# Interface mutations in a minibinder against a HerA barrel domain-containing protein

The binder covered a helical surface, mixing basic and hydrophobic side chains, on a helicase HerA barrel domain-containing protein from Bacillota. All structures and effects on binding described here were computed predictions, not laboratory measurements.

Target sequence: MPTHIGEVIESKTTQFICQATELHRAPDFGSFVQVQDEHCSIVGVVYNTTTVSSDPSRKPVAYGQTEDELRRQQPQIFQLLRTYFDVLVVGYYQNHQYCGFLPPQPSRIHSFVQQCSDGQYKEISQNINYISAILSSGCECTDELVAALIRNCSRYHDDATEYQRRVGSELRRLLAADYERFKTIIRRVRQ

Starting binder sequence: SSISKEEFEAIAEMARQEVVRRGGSEEQVDQVDQVLNFIVDSALEQGNTPEQIVEQVLDILEVPR

A model of the two together, with the target as the first chain:
């Protein structure tokens, strides 16, 4: 089994796109991933996953069969499919120190991508800068992504209640002019 | 953090009772503490009273007046 979960196929400073190692096996929405690079380990959050045909002229059609039936009768259909996941860059590691700023250089195409460890979740979320990065990104579903990350990061802090209070205060300050948006995000964290 | 554990619980109990009084669900009662965790510090910094904080909790929980 490969030791990585994806490989970078498109890259820029603010985001990158990966092909998942296995079909339908992308990391969860709102999870932290890292890219190994010669100079730094770029860190990002998964915000979108897409499964499509690798050949745009041969898009999937509805067969009306179960996956098991299709795998038996037309296994070649699955050979064309690829799962991609989009990652918003939130920081990087340099000399084992996390920096919550954009890296000096983007990830390299073909670099391997791995999930972040529990300890890295704690480090990345310690200075709740990831909330500001997401809110300013312009990417789709920012409110849902912020909510998912608050849920995912809370369990890695020894005092999840204290963490949630800090996050709530910071979110309220960031959204000082938009109380309705603040309420919406808090409602989504409850999931 | 300025709020004591006792102050937090007092406000949380006020909010739970108000959810019940307005006919809210058991699920909404169970969610009071988490919602309060997110808002209590900023609400106190803004000078809100416990009663105003309770109303904010119920508003987030979508409990009608």
């Amino acid at each position: 089994m490969p030791t990585h979960i994806g490989e970078v196929i498109e890259s820029k400073t603010t985001q990158f796109i990966c092909q998942a190692t296995e079909l339908h096996r992308a990391p969860d929405f709102g999870s932290f991933v890292q890219v190994q690079d010669e100079h730094c380990s770029i860190v990002g959050v998964v915000y979108n996953t897409t499964t499509v045909s690798s050949d745009p002229s041969r898009k999937p059609v509805a067969y009306g069969q179960t996956e098991d039936e299709l795998r038996r009768q037309q296994p070649q259909i699955f050979q064309l499919l690829r799962t991609y996941f989009d990652v918003l860059v939130v920081g990087y590691y340099q000399n084992h120190q996390y920096c919550g700023f954009l890296p000096p250089q983007p990830s390299r195409i073909h670099s391997f991508v791995q999930q972040c460890s529990d300890g890295q979740y704690k480090e990345i979320s310690q200075n709740i800068n990831y909330i500001s990065a997401i809110l300013s990104s312009g990417c789709e579903c920012t409110d849902e992504l912020v909510a998912a990350l608050i849920r995912n990061c809370s369990r890695y802090h020894d005092d999840a209640t204290e963490y949630q209070r800090r996050v709530g205060s910071e979110l309220r300050r960031l959204l000082a002019a938009d109380y309705e948006r603040f309420k919406t995000i808090i409602r989504r964290v409850r999931q | 953090s300025s709020i004591s554990k006792e102050e937090f619980e007092a406000i949380a109990e006020m909010a739970r009772q108000e959810v019940v009084r307005r006919g809210g669900s058991e699920e909404q009662v169970d969610q009071v503490d988490q919602v309060l965790n997110f808002i209590v510090d900023s609400a106190l910094e803004q000078g809100n009273t416990p009663e105003q904080i309770v109303e904010q909790v119920l508003d987030i929980l979508e409990v009608p007046r």

Residues numbered up to 65 belong to the binder, and all higher numbers to the target. The binder engaged mainly through helix 2 (including positions 31 to 46), helix 3 (including 56 to 61) and the following loop. Each variant was built on the current lead, initially the starting design.

## Ile60 to Val

Binder Ile60 lay against target Lys183 and Ile186, with a backbone hydrogen bond to Arg187. When valine was introduced, the predicted verdict for binding was essentially no change. Valine kept these contacts, suggesting that a slightly smaller hydrophobic residue sufficed. The lead retained isoleucine.

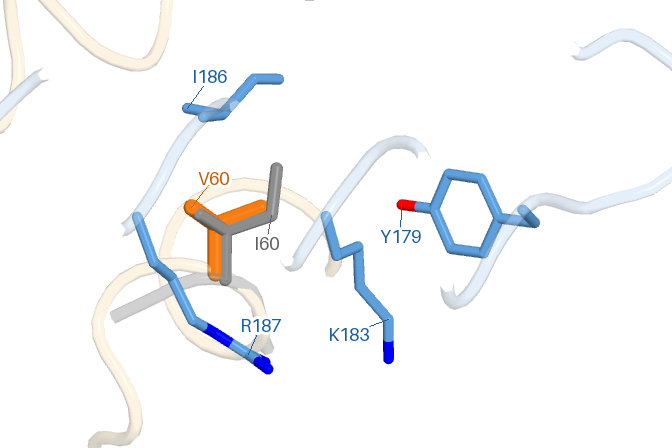
Ile60 to Val, with the old side chain in gray, the new one in orange, and target Lys183, Ile186 and Arg187 in blue. These views use one predicted model apiece and draw its polar contacts as dashes; only those that persist from model to model count as bonds in the text.

## Gln34 to Leu and Glu62 to Asp

Gln34 grazed Gln164, Val189 and Arg190, while loop residue Glu62 rested on Arg187. Predicted binding after these mutations was about the same. Leu34 settled against Arg190 and Asp62 formed a salt bridge with Arg187, apparently without net benefit, and the lead stood.

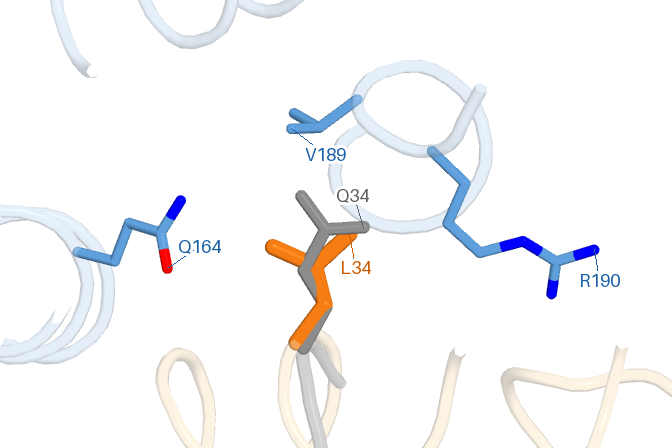
Gln34 to Leu, with target Gln164, Val189 and Arg190.

## Asp59 to Lys, Ile60 to Met and Leu61 to Met

Asp59 formed a salt bridge with Lys183, Ile60 contacted Lys183 and Ile186, and Leu61 brushed Arg190. In the computational screen, this variant was predicted to weaken binding greatly. It could not be placed reliably, so no contacts explained the loss, although repulsion between Lys59 and the basic surface was plausible.

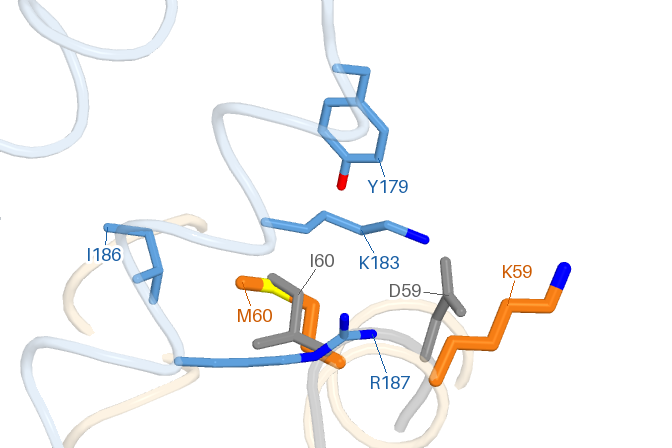
Ile60 to Met and Asp59 to Lys, with target Lys183, Ile186 and Arg187.

## Gln34 to Leu and Gln46 to Glu

Both glutamines made only marginal contact, Gln34 with Gln164, Val189 and Arg190, and Gln46 with Arg172. The variant was flagged in the predictions as probably tighter than the current lead, and replaced it. Leu34 met Arg190, while salt bridges joined Glu46 to Arg172 and Asp59 to Arg187. Since the earlier Leu34 variant had been neutral, charge pairing by Glu46 seemed the likelier contributor, though it was not tested alone.

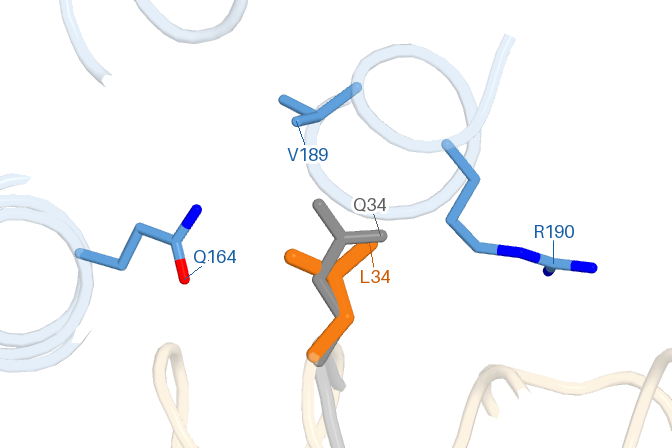
Gln34 to Leu, beside target Gln164, Val189 and Arg190.

## Ser2 to Gln, Val40 to Trp and Asp41 to Phe

Target Arg165 touched loop residue Ser2 faintly, lay against Val40 and paired with Asp41. Modelled binding held steady versus the current lead, which was retained. Gln2 made no lasting contact, both new aromatic rings met Arg165, and Phe41 also reached Arg166 and Ser169. Added packing may have offset the lost salt bridges from Asp41 to Arg165 and Asp59 to Arg187.

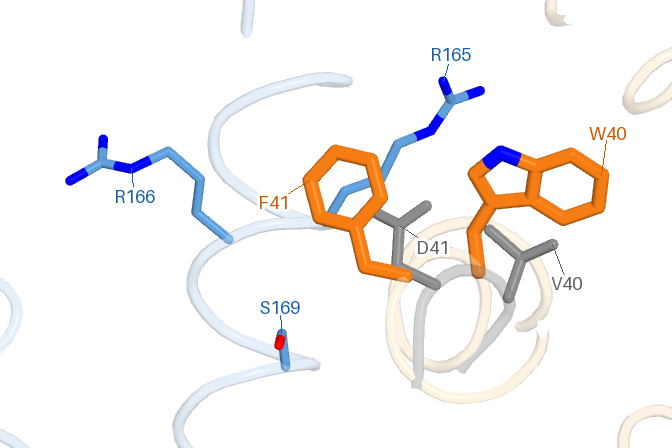
Asp41 to Phe and Val40 to Trp, with target Arg165, Arg166 and Ser169.

## Phe38 to Leu

Phe38 sat among Ile150, Gln164, Gly168, Ile186 and Val189. With leucine in its place, recognition of the target was expected to improve, and the mutation was carried forward. Leu38 touched only Gln164, Ile186 and Val189, but Leu34 now reached Gln164 and Val189 too. The smaller hydrophobic side chain probably let helix 2 seat more comfortably.

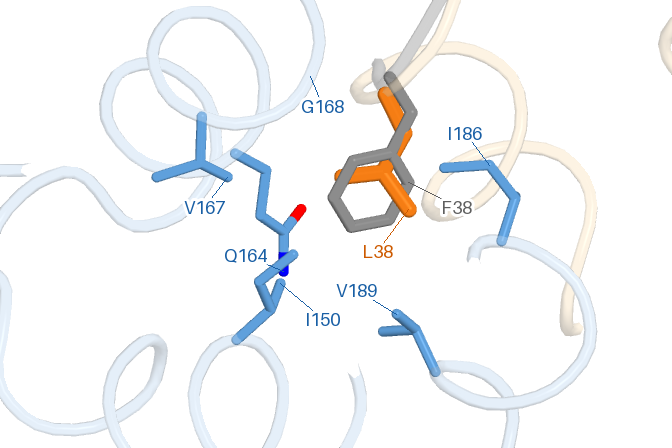
Phe38 to Leu, with target Ile150, Gln164, Gly168, Ile186 and Val189.

## Val40 to Asp, Glu46 to Asn and Glu62 to Met

Val40 contacted Arg165, while Glu46 and Glu62 paired with Arg172 and Arg190, respectively. When these mutations were introduced, the predicted verdict was severe impairment. Asp40 took over the Arg165 salt bridge from Asp41, Asn46 scarcely reached Arg172, and Met62 had no stable partner. Asp59 also lost its bridge to Arg187, so a net loss of charge pairs was the likely cause.

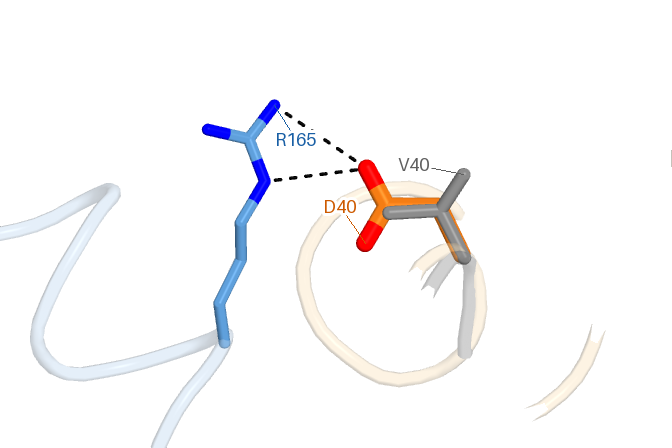
Val40 to Asp, with target Arg165.

## Ser42 to Pro, Ala43 to Leu and Gln56 to Glu

Ser42 rested on Arg172, Ala43 had no consistent target contact, and Gln56 skimmed Tyr179. Predicted binding after these mutations was stronger, and all three entered the lead. Pro42 contacted Ser169 and Arg172, and Leu43 lightly touched Tyr179 and Phe182. Glu56 lay against Tyr179, hydrogen-bonded to it and paired with Lys183. That acid appeared well matched to its surroundings, but its contribution was not isolated.

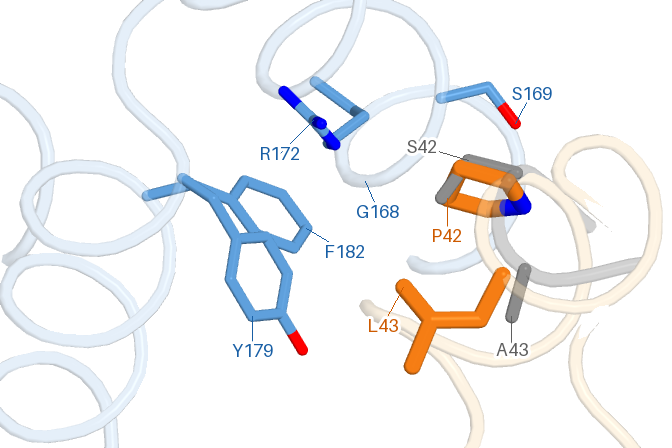
Ser42 to Pro and Ala43 to Leu, with target Ser169, Arg172, Tyr179 and Phe182.

## Leu34 to Ala, Glu56 to Asp and Glu62 to Asp

Leu34 covered Val189, Glu56 engaged Tyr179 and Lys183, and Glu62 engaged Arg187 and Arg190. The screen predicted that this combination would weaken binding. Both shorter acids kept their partners, whereas Ala34 lost contact with the target, making reduced hydrophobic packing a likely explanation.

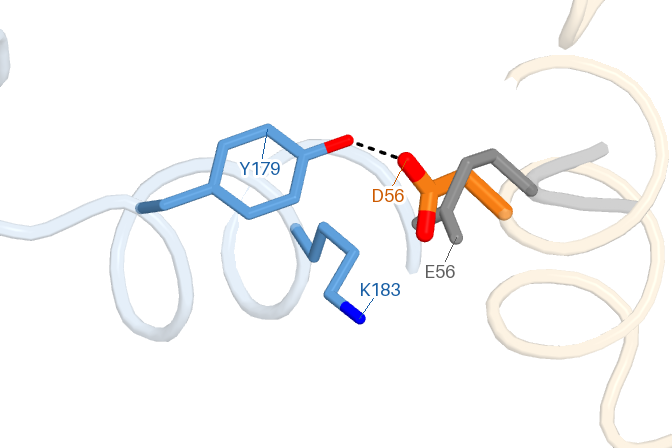
Glu56 to Asp, with target Tyr179 and Lys183.

## Gln31 to Tyr

Gln31 lay along Arg190, hydrogen-bonding to its side chain and backbone. The prediction flagged tyrosine as probably indistinguishable from the current lead, and it was not adopted. Tyr31 kept the packing and the bond to the backbone, suggesting that the other bond was dispensable.

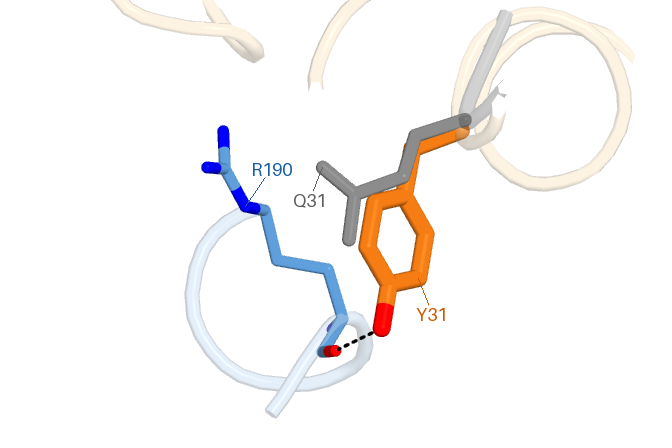
Gln31 to Tyr, with target Arg190.

## Leu34 to Asp, Asp41 to Asn and Glu56 to Arg

Leu34 contacted Val189, Asp41 paired with Arg165, and Glu56 engaged Tyr179 and Lys183. Modelled binding deteriorated versus the current lead. Asp34 and Asn41 made only glancing contacts, and Arg56 merely rested on Tyr179. The lost hydrophobic contact and salt bridges could each have contributed.

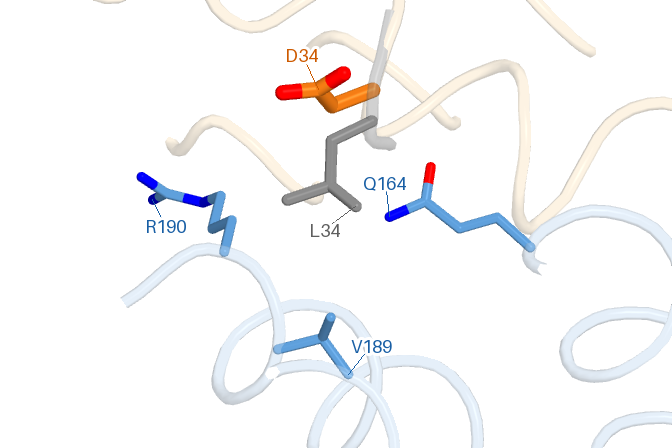
Leu34 to Asp, with target Gln164, Val189 and Arg190.

## Gln31 to Glu

Gln31 held Arg190 through packing and hydrogen bonds. With glutamate there, recognition was expected to continue essentially unaltered, so glutamine stayed. A salt bridge to Arg190 replaced the hydrogen bonds, apparently an even exchange.

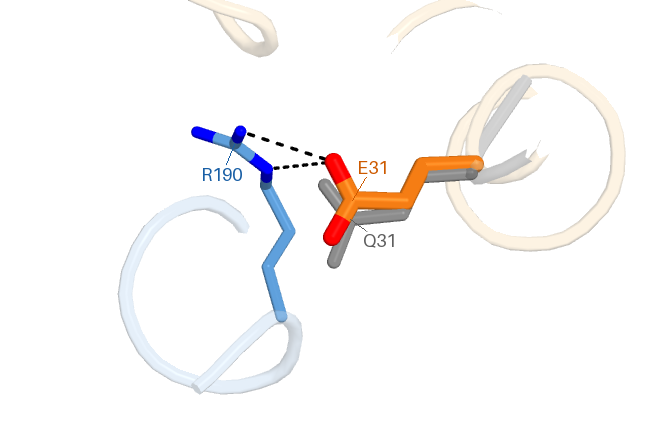
Gln31 to Glu, with target Arg190.

## Ile39 to Thr

Ile39 lay against Phe182. When threonine was introduced, the computed verdict was no appreciable change, and the lead stood. Thr39 still met Phe182, perhaps because it shares isoleucine's branched shape, and new contacts such as Leu43 with Tyr179 may have compensated for its smaller size.

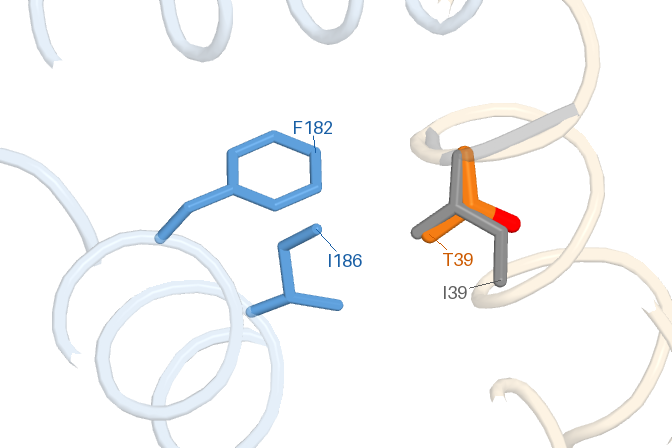
Ile39 to Thr, with target Phe182 and Ile186.

## Asp41 to Ser and Ile60 to Lys

Asp41 paired with Arg165, while Ile60 nestled among Lys183, Ile186 and Arg187. Predicted binding after these mutations was much weaker. Ser41 only brushed Ser169. Lys60 kept the packing and hydrogen-bonded to Tyr179, but Glu56 lost its salt bridge to Lys183. A positive charge amid basic residues probably compounded the removal of the Asp41 bridge.

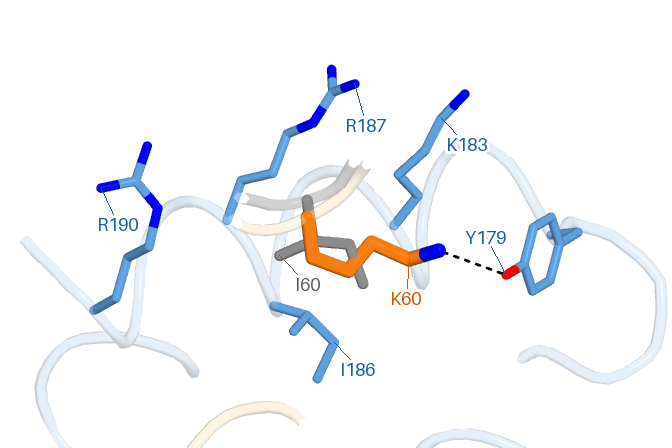
Ile60 to Lys, with target Tyr179, Lys183, Ile186 and Arg187.

## Leu34 to Asn

Leu34 rested on Val189. In the screen, asparagine was predicted to weaken binding. Asn34 left Val189 and only grazed Gln164, while Gln31 lost its hydrogen bonds to Arg190. This single mutation supported a preference for nonpolar bulk here, consistent with the variants containing Ala34 and Asp34.

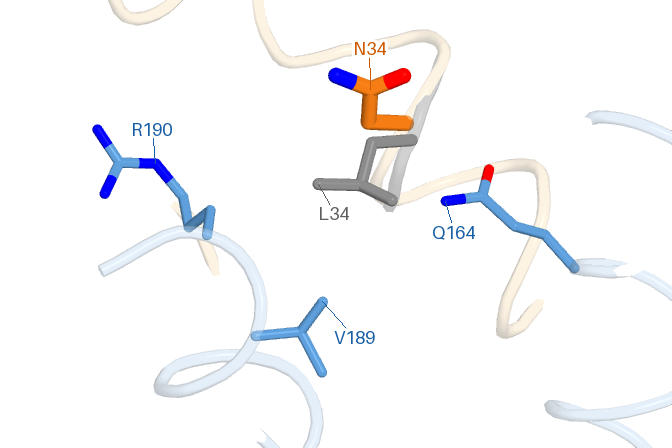
Leu34 to Asn, with target Gln164, Val189 and Arg190.

## Leu38 to Ala, Leu43 to Phe and Glu56 to Arg

Leu38 contacted Gln164, Ile186 and Val189, Leu43 skimmed Tyr179 and Phe182, and Glu56 engaged Tyr179 and Lys183. The prediction flagged this variant as probably far looser than the current lead. Phe43 gained packing against Arg172, Tyr179 and Phe182, but Ala38 hardly reached the target and Arg56 could not pair with Lys183. Those losses presumably outweighed the added ring.

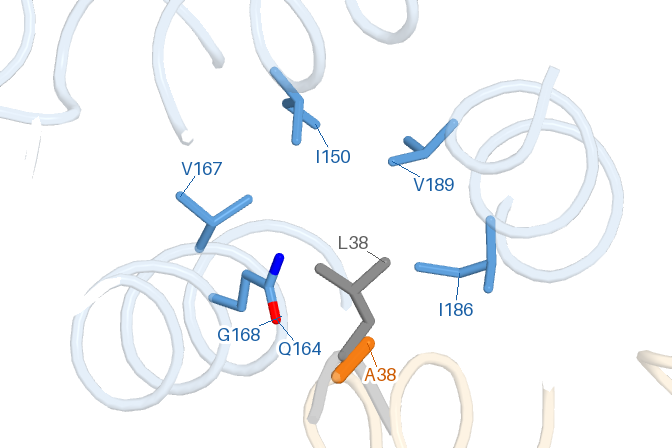
Leu38 to Ala, with target Gln164, Gly168, Ile186 and Val189.

## Ile60 to Arg

Ile60 contacted Lys183, Ile186 and Arg187, with backbone hydrogen bonds to Arg187 and Arg190. Modelled binding deteriorated sharply versus the current lead. No trustworthy arrangement of the complex emerged, leaving only the inference that a long, positive side chain fitted poorly at a hydrophobic site rimmed by like charges.

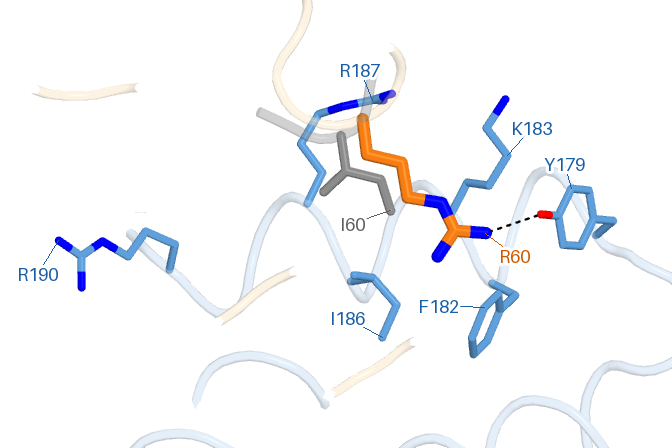
Ile60 to Arg, with target Lys183, Ile186, Arg187 and Arg190.

## Leu43 to Ile and Asp59 to Phe

Leu43 lightly touched Tyr179 and Phe182, while Asp59 bridged Lys183 and Arg187. With these mutations, recognition was expected to deteriorate. Ile43 settled on Tyr179, and Phe59 lay against Lys183 with a backbone hydrogen bond to Arg187. These contacts probably failed to replace the salt bridges, although the mutations were not separated.

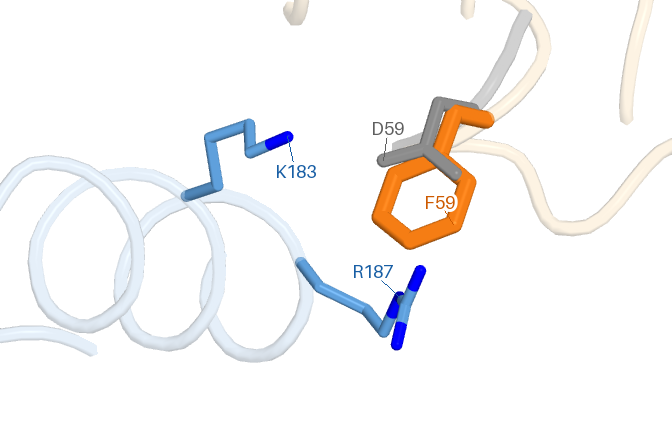
Asp59 to Phe, with target Lys183 and Arg187.

## The final design and the target's preferences

The best design combined Gln34 to Leu, Phe38 to Leu, Ser42 to Pro, Ala43 to Leu, Gln46 to Glu and Gln56 to Glu. It was predicted to bind far better than the starting design, with a confidently modelled interface.

Final binder sequence: SSISKEEFEAIAEMARQEVVRRGGSEEQVDQVDLVLNLIVDPLLEEGNTPEQIVEEVLDILEVPR

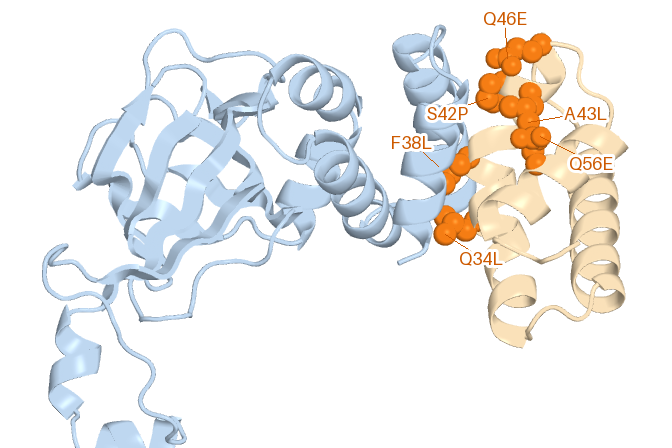
The final complex, with the target in pale blue, the binder in pale orange and side chains that differ from the start as orange spheres.

The predictions favored medium-sized aliphatic side chains over target Ile186 and Val189: leucine at binder position 34, leucine rather than phenylalanine at 38, and isoleucine or valine at 60. Around this core they favored acids facing the basic rim, although that evidence came from combined mutations: Asp41 with Arg165, Glu46 with Arg172, Glu56 with Lys183, Asp59 with Lys183 and Arg187, and Glu62 with Arg190. Positions 31 and 39 tolerated the replacements tried, and aromatic residues at 40 and 41 could together stand in for the salt bridge there. The predictions disfavored small or short polar residues at 34, removal of rim acids without compensation, probably alanine at 38 and, most clearly, positive charge at 60.